How does a small protein grip a surface where greasy and charged side chains lie side by side? This site on a group-specific protein from the Bacillus cereus group is made mostly of strands, which display phenylalanine, valine, methionine and leucine among lysines and glutamates. A binder has to cover the hydrophobic groups while leaving the polar ones either a partner or access to water.

The target sequence, possibly one domain of the full protein: MIFTITKKFILAKVEEKQKCNMYTLLDTENHNKSVIFGLKTDEVFETLKVVEIDMDMRIQNERLTLQNGEKVYKDTATMFVKSIRKVKE

The starting design, a minibinder of 63 residues in three helices: NLLSKKQKKEIRDYAIDAAMDYPGSGFVTERTDRIVLLIDDDKNDEEIIRLANELRSIVRQLQ

In silico complex, binder last:
């Protein structure tokens, strides 16, 4: 199941990779830090500014088959940045 | 410190490559995101090692 959430964060870092970007984001309330992959952007962003982000949250029960044939099931929740925008002030 | 800067860079690069190879796997992406965060904060080398070993094992299962 994939759904999109829109939320404001403090942008700490953007690291460009060949196929994607890595975004380092701080929660605006508690400053908890997260690293999230996402789409590349043509915009230039100042760090340590508030940005608005649309991100996909993928929730699924994943199966991994071990070498001994046993199956491990885990509920995973992963995030992916779909867009990032400057906040008007 | 249990890991050198060079070892951390190698683990970081490996983890990122794994997430790009298996973007649909939460087993992979959860560990990559956590590994990168810990390395960039220069914290908890024991957890970095554990996650890197788990990630390597998961990738072998997915190949």
């Amino acid at each position: 199941m994939i759904f999109t959430i829109t939320k404001k964060f403090i942008l700490a870092k953007v690291e460009e990779k060949q196929k994607c970007n890595m975004y380092t984001l701080l929660d605006t309330e508690n400053h908890n830090k997260s690293v999230i992959f996402g789409l590349k952007t043509d915009e230039v962003f100042e760090t340590l500014k508030v940005v608005e982000i649309d991100m996909d949250m993928r929730i699924q029960n994943e199966r991994l088959t071990l070498q001994n044939g046993e199956k491990v099931y885990k509920d995973t929740a992963t995030m992916f940045v779909k867009s990032i925008r400057k906040v008007k002030e | 410190n249990l890991l050198s800067k060079k070892q951390k860079k190698e683990i970081r690069d490996y983890a990122i490559d794994a997430a790009m190879d298996y973007p649909g796997s939460g087993f992979v992406t959860e560990r990559t995101d956590r590994i990168v965060l810990l390395i960039d904060d220069d914290k908890n080398d024991e957890e970095i090692i554990r996650l890197a070993n788990e990630l390597r094992s998961i990738v072998r299962q997915l190949q």

Every structure and outcome here is computed rather than measured, and comes from judging the interface of a predicted complex. Each step makes one or more swaps in the parent sequence, meaning the best design so far, and is compared with it. Swaps are always in the binder, and target residues are marked as such.

Step 1. Does p.Glu30Asn, in the second helix, tend to improve or spoil predicted binding?

Result: It tends to improve it. Glu30 forms a salt bridge with target Lys74, rests against target Thr76 and hydrogen bonds to the backbone of target Ala77. Asn30 keeps only the backbone bond, which suggests that a short, neutral amide suits this spot and the salt bridge is dispensable. The swap is carried forward.

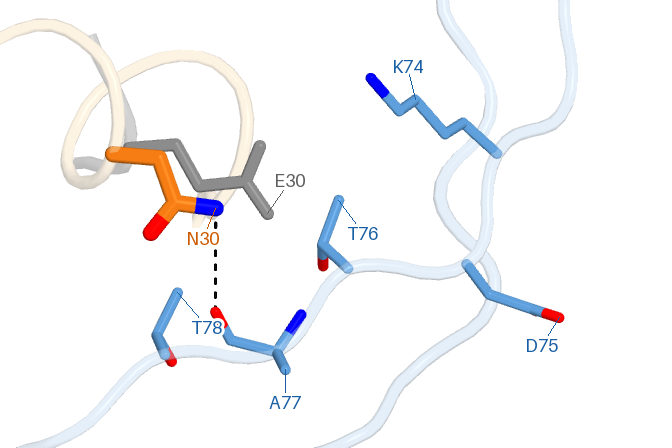
The p.Glu30Asn swap near target Lys74, Thr76 and Ala77, with the old side chain gray, the new one orange and target residues blue. These views use one predicted model apiece and draw its polar contacts as dashes; the text follows the consensus of the predictions, so the two can differ.

Step 2. Would p.Asp33Val, also in the second helix, bind less well than the parent sequence?

Result: No, it is predicted to bind far better. Asp33 lies against target Val35, whereas Val33 touches both that residue and target Phe37. Binder Phe27 and Thr29 also gain contacts. Stripping water from a carboxylate is costly, so a hydrocarbon probably fits this greasy patch much better. Val33 joins the parent sequence.

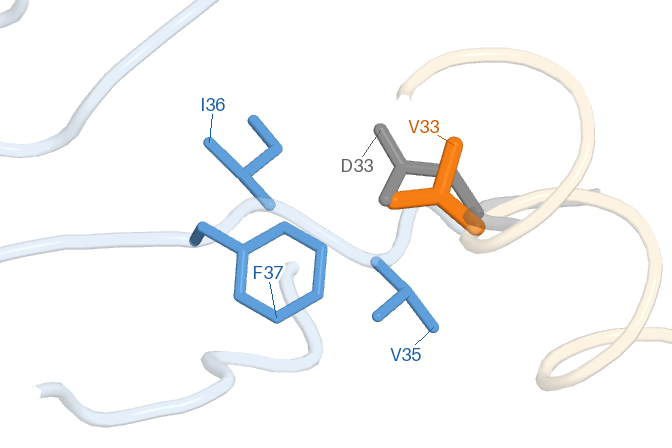
The p.Asp33Val swap beside target Val35, Ile36 and Phe37.

Step 3. Is the p.Val36Ile version, changed one turn further along, a better binder than the parent sequence?

Result: No, it is predicted to be a poorer one. Both side chains touch target Met22 and Val35, so the extra carbon finds no new partner. Binder Phe27 loses target Thr76 and binder Thr29 loses target Phe37, perhaps because the added bulk nudges the helix. Val36 stays.

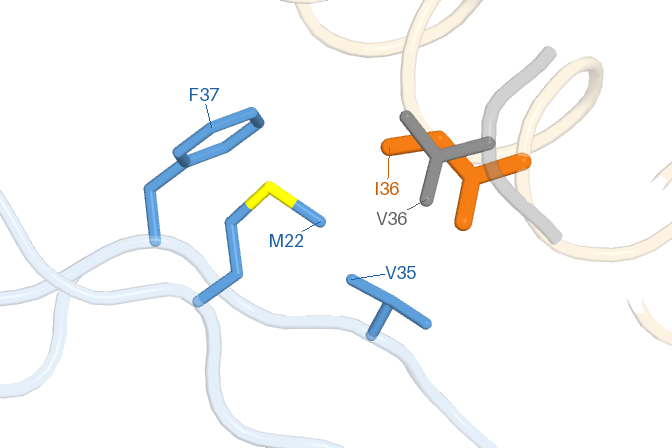
The p.Val36Ile swap with target Met22, Val35 and Phe37.

Step 4. Does p.Phe27Lys + p.Asn30Ser + p.Val33Met, all in the second helix, improve or spoil binding?

Result: It badly spoils predicted binding and is dropped. Phe27 spreads across target Glu62, Leu64, Lys74 and Thr76, but Lys27 meets only the first two. Ser30 lacks the bond to target Ala77, while Met33 keeps valine's partners. Losing the ring and the hydrogen bond may both matter, though their effects cannot be separated.

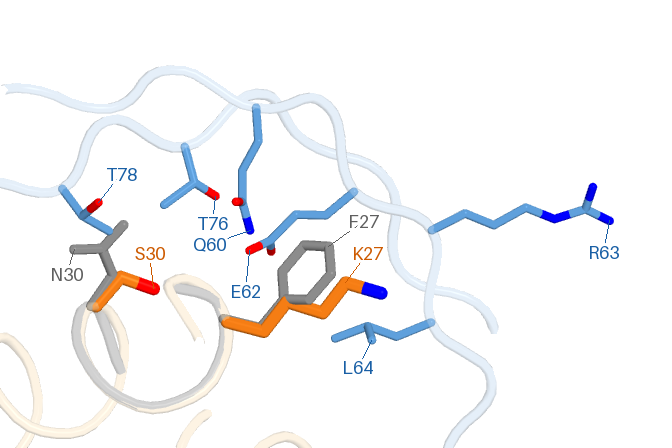
The p.Phe27Lys + p.Asn30Ser swaps near target Glu62, Leu64 and Thr76, with the old binder laid onto the new pose.

Step 5. Would p.Ser25Tyr, in the loop between the first two helices, bind less well than the parent sequence?

Result: Yes, it is predicted to bind less well. Ser25 hydrogen bonds to target Glu62, which Tyr25 only grazes. Both carry a hydroxyl, but tyrosine probably holds it too far out to serve the same partner. Ser25 is retained.

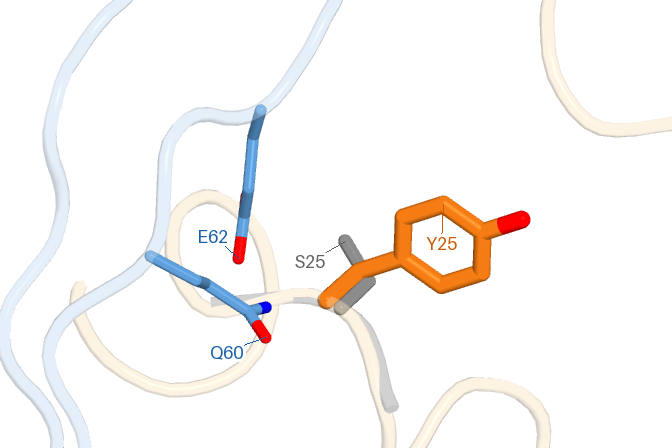
The p.Ser25Tyr swap beside target Gln60 and Glu62.

Step 6. Is p.Arg12Tyr + p.Val36Arg + p.Leu37Glu, spanning the first two helices, a better binder than the parent sequence?

Result: No, it is modelled as far poorer and is discarded. Tyr12 trades arginine's salt bridge with target Glu15 for hydrogen bonds to target Glu15 and Lys17. Arg36 forms its own bridge to that glutamate, but sits near the like charge of target Lys13. Glu37 bonds to the backbone of target Val35 and gives up leucine's contact with target Lys33. The new polar bonds apparently fail to repay what is lost.

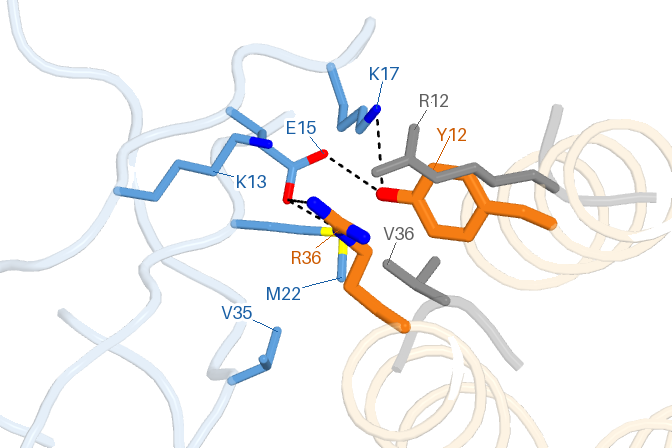
The p.Arg12Tyr + p.Val36Arg swaps among target Lys13, Glu15, Lys17, Met22 and Val35.

Step 7. Does p.Ser25Tyr + p.Phe27Ile + p.Asn30Ser, where the loop enters the second helix, help or harm binding?

Result: It greatly harms predicted binding and is not kept. Tyr25 leans on target Leu64 instead of bonding to target Glu62. Ile27 gains a backbone bond to that glutamate but misses target Leu64 and Thr76, and Ser30 again lacks the bond to target Ala77. Tyr25 alone does less damage, so one or both of its companions probably add to the loss.

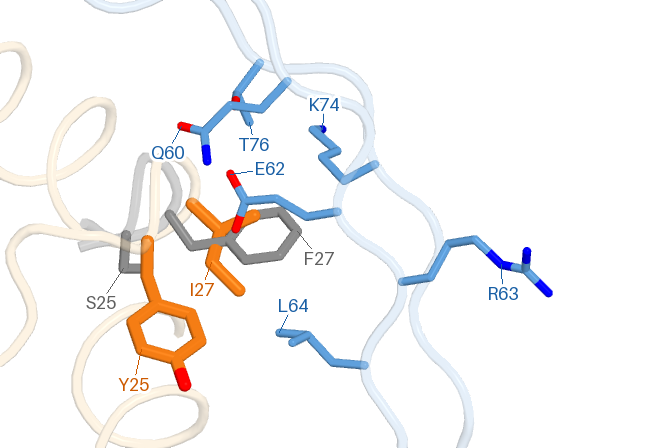
The p.Ser25Tyr + p.Phe27Ile swaps with target Glu62, Leu64, Lys74 and Thr76.

Step 8. Would p.Met20Phe, in the first helix, bind less well than the parent sequence?

Result: Yes, far less well in the prediction, so it is set aside. Met20 touches target Lys17, and Phe20 adds target Cys20 and Phe37. However, binder Thr29 loses target Phe37 and Thr78, and binder Phe27 loses target Thr76. The rigid ring may win its local contacts by unseating the neighbouring helix.

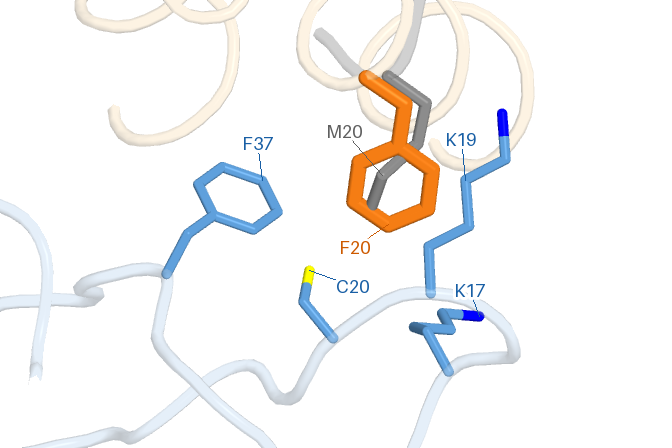
The p.Met20Phe swap near target Lys17, Cys20 and Phe37.

Step 9. Is p.Arg12His + p.Ala19Lys + p.Gln61Leu, in the first and third helices, a better binder than the parent sequence?

Result: No, it is computed to be much poorer. His12 lacks the salt bridge to target Glu15, and binder Lys19 puts a charged side chain against target Phe37, where alanine sat. Leu61 exchanges a bond to the backbone of target Thr65 for contact with target Leu64 and Leu66. Any of these could contribute, and none is kept.

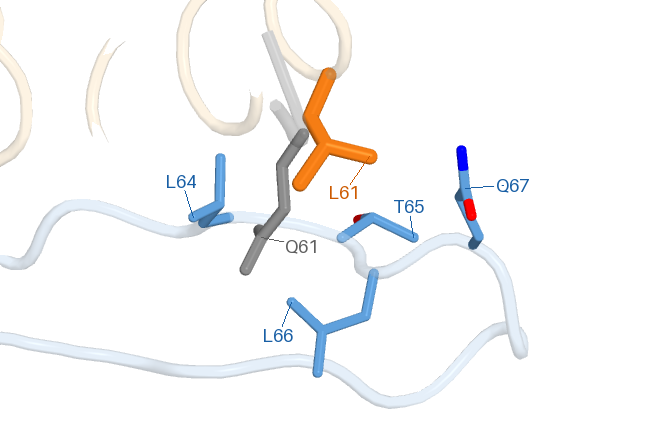
The p.Gln61Leu swap beside target Leu64, Thr65 and Leu66.

Step 10. Does p.Arg12Asn, in the first helix, tend to improve or spoil binding?

Result: It severely spoils predicted binding. Arg12 pairs with target Glu15 despite the nearby positive charges of target Lys13 and Lys17. The variant has no reliably predicted placement, so its contacts cannot be read, but asparagine has neither the charge nor the reach of arginine. Arg12 stays.

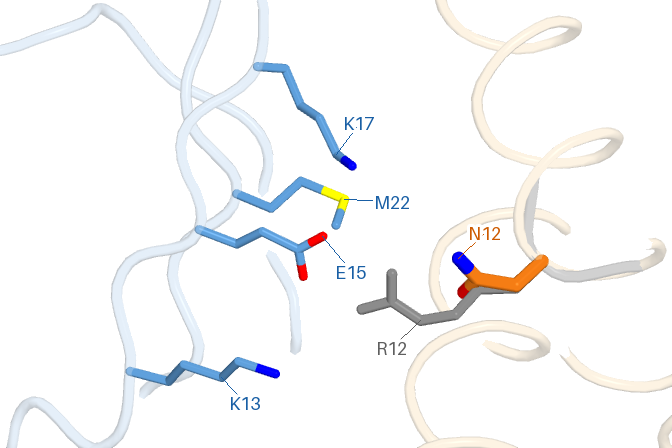
The p.Arg12Asn variant laid onto the earlier design's pose, near target Lys13, Glu15 and Lys17.

Step 11. Would p.Ala19Val, later in that helix, bind less well than the parent sequence?

Result: No, it is expected to bind about as well. Either side chain touches target Phe37. Binder Met20 and Thr29 each lose a contact, which may offset any benefit from valine's larger surface. The parent sequence keeps Ala19.

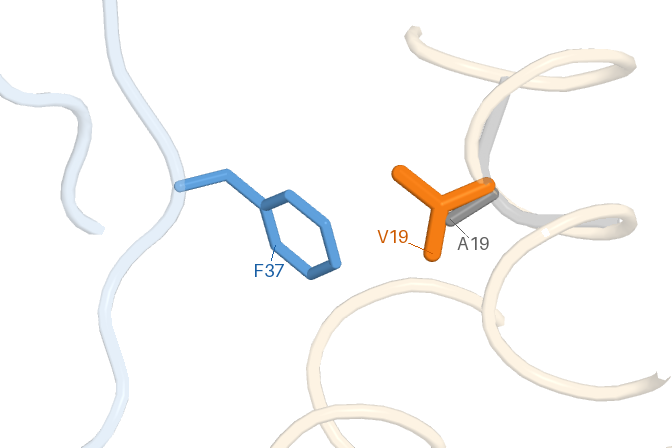
The p.Ala19Val swap next to target Phe37.

Step 12. Is the p.Ile16Glu version, also changed in the first helix, a better binder than the parent sequence?

Result: No, it is predicted to be far poorer. Ile16 lies against target Lys17 and Met22. Glu16 forms a salt bridge with the lysine and still touches the methionine, while binder Phe27 and Thr29 shed contacts. An ion pair probably cannot repay the cost of putting charge in this partly hydrophobic spot. Ile16 remains.

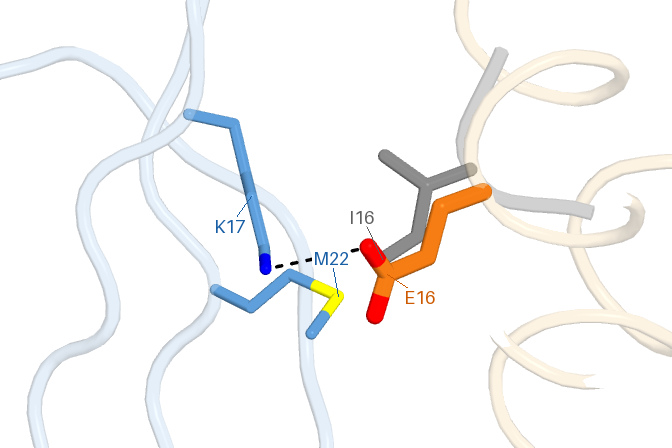
The p.Ile16Glu swap with target Lys17 and Met22.

Step 13. Does p.Gln61Thr, near the end of the third helix, improve or spoil predicted binding?

Result: It seems to do neither. Gln61 hydrogen bonds to the backbone of target Thr65, whereas Thr61 merely brushes target Leu64 and Thr65. That bond appears to be worth little, perhaps because water readily replaces it. Gln61 is left in place.

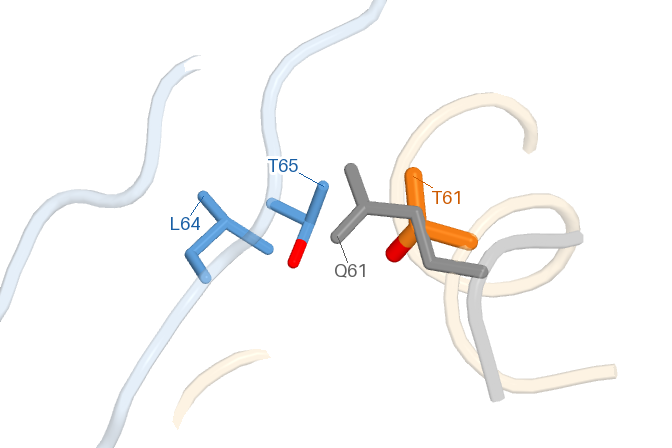
The p.Gln61Thr swap near target Leu64 and Thr65.

Step 14. Would p.Arg56Ile, in the third helix, bind less well than the parent sequence?

Result: Yes, it is modelled to bind less well. Neither residue makes lasting contact with the target. Binder Thr29 loses its packing and binder Gln61 its hydrogen bond, but the contacts do not explain how the swap causes this. Arg56 stays.

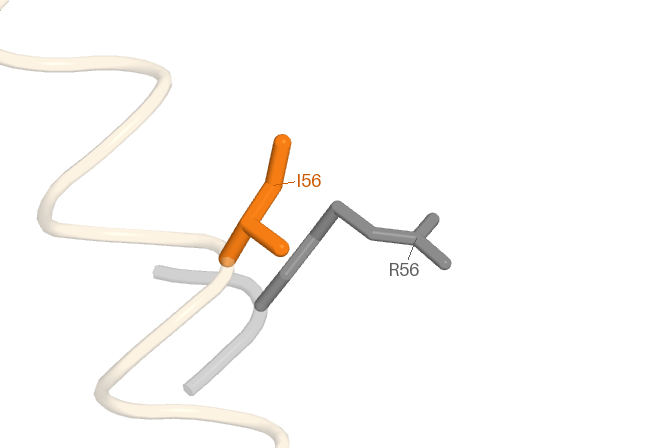
The p.Arg56Ile swap, with no target residue close enough to be drawn.

Step 15. Is p.Arg12Met, in the first helix, a better binder than the parent sequence?

Result: No, its predicted binding is much poorer, and it is dropped. Met12 only skims target Lys17 and cannot form the salt bridge with target Glu15. Methionine is long and flexible like arginine, so the missing charge is a likely cause.

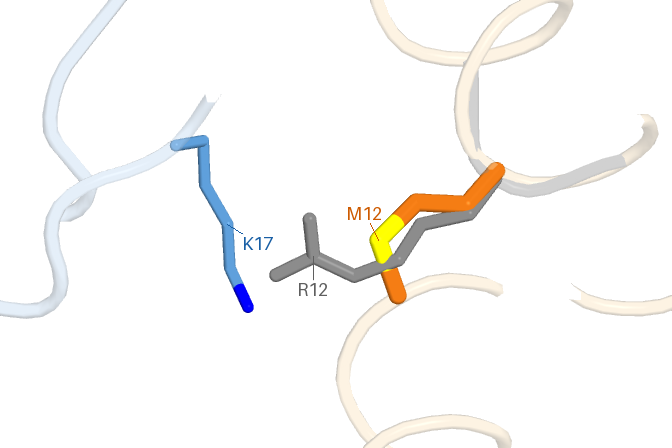
The p.Arg12Met swap beside target Lys17, with the old binder laid onto the new pose.

Step 16. Does p.Ala19Val + p.Met20Ala + p.Asn30Val, across the first two helices, help or harm binding?

Result: It greatly harms predicted binding and is discarded. Val19 still touches target Phe37, position 20 shifts from target Lys17 to target Lys19 and Cys20, and Val30 loses the bond to target Ala77. New salt bridges from binder Asp13 and Asp21 do not rescue the design. Since Val19 alone changes little, suspicion falls on the other swaps or on the combination.

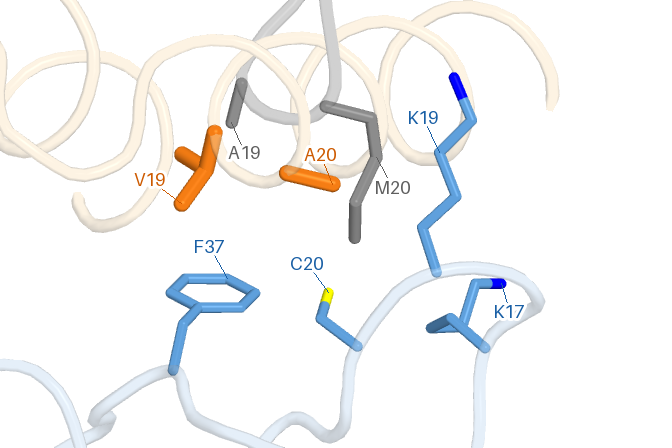
The p.Ala19Val + p.Met20Ala swaps with target Lys17, Lys19, Cys20 and Phe37.

Step 17. Would p.Arg12Tyr on its own bind less well than the parent sequence?

Result: Yes, it is predicted to bind far less well. No trustworthy arrangement of the complex emerges, leaving tyrosine's contacts unknown. Loss of the charge pairing with target Glu15 is an explanation that fits asparagine, methionine, histidine and tyrosine alike. Arg12 is retained.

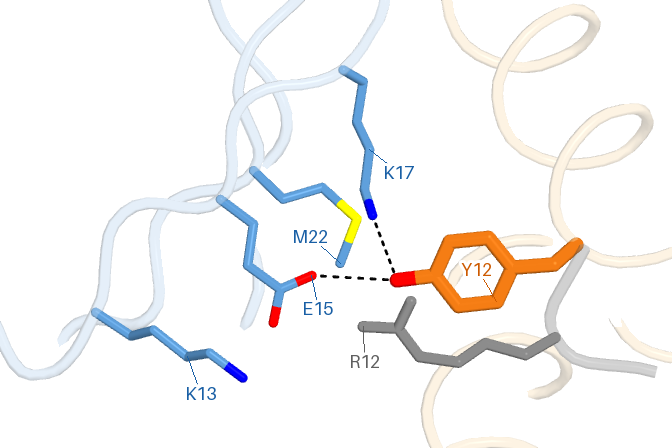
The p.Arg12Tyr swap near target Lys13, Glu15, Lys17 and Met22.

Step 18. Is p.Met20Glu + p.Thr29Ile + p.Ile39Val, across the first two helices, a better binder than the parent sequence?

Result: Yes, it is predicted to be the better binder. Where Met20 touches target Lys17, Glu20 hydrogen bonds to the loop backbone at target Gln18, Lys19 and Cys20, plausibly because a carboxylate is a good partner for backbone NH groups. Binder Asp21 gains a salt bridge with target Lys19, although binder Ser25 loses its bond to target Glu62. Ile29 keeps threonine's contacts with target Phe37 and Thr78 using a greasier side chain, and position 39 has no lasting target contact before or after. No single swap can claim the credit, and all three are carried forward.

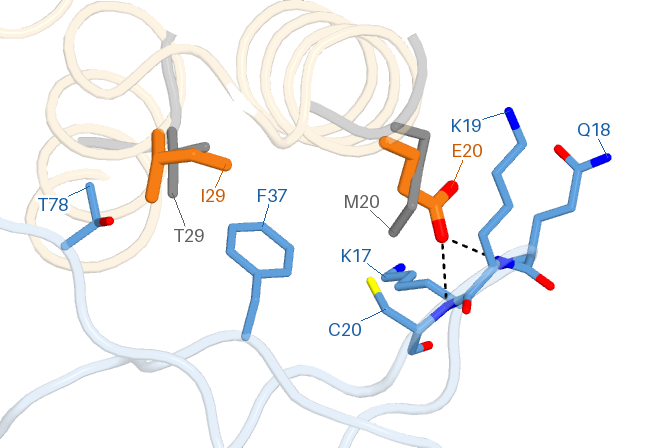
The p.Met20Glu + p.Thr29Ile swaps with target Gln18, Lys19, Cys20, Phe37 and Thr78.

Step 19. Does p.Ile16Arg, in the first helix, tend to improve or spoil binding?

Result: It severely spoils predicted binding, so Ile16 stays. The variant cannot be placed on the target with any certainty. Isoleucine rests on target Lys17 and Met22, and since charges of both signs fare badly here, the position probably needs a hydrophobic side chain.

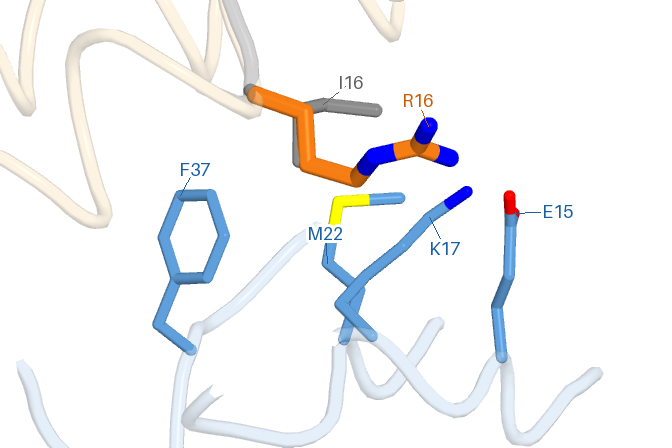
The p.Ile16Arg variant laid onto the earlier design's pose, near target Glu15, Lys17, Met22 and Phe37.

The best design overall comes from step 18 and carries p.Met20Glu + p.Thr29Ile + p.Glu30Asn + p.Asp33Val + p.Ile39Val. Its interface is modelled with confidence, and it is predicted to bind far better than the starting design.

Its sequence: NLLSKKQKKEIRDYAIDAAEDYPGSGFVINRTVRIVLLVDDDKNDEEIIRLANELRSIVRQLQ

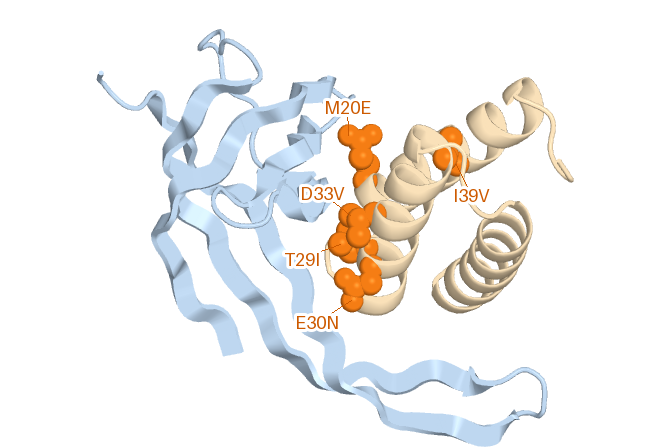
The whole final complex, with the target pale blue, the binder pale orange and the side chains that differ from the start as orange spheres.

What, then, does this target want from a binder? The predictions favor a compact hydrophobic face over target Met22, Val35 and Phe37, built from binder Ile16, Ala19, Ile29, Thr32, Val33, Val36 and Leu37. Valine in place of aspartate at position 33 gives the clearest gain. Size matters too, since valine is tolerated at 19 but isoleucine is disfavored at 36.

Around that face, the predictions favor arginine at binder position 12 to pair with target Glu15, asparagine at 30 to bond with the backbone of target Ala77, and serine over tyrosine at 25. They also support an aromatic ring at 27, across target Leu64 and its neighbours, and glutamate at 20, against the target loop, though both rest on steps with several swaps. Position 61 appears more forgiving.

The predictions argue against removing the positive charge at 12, putting either charge at 16, returning an acid to 33 or placing phenylalanine at 20. They also caution against assuming that a residue away from the interface, such as binder Arg56, is free to change, or that a new salt bridge will make up for disturbed packing nearby.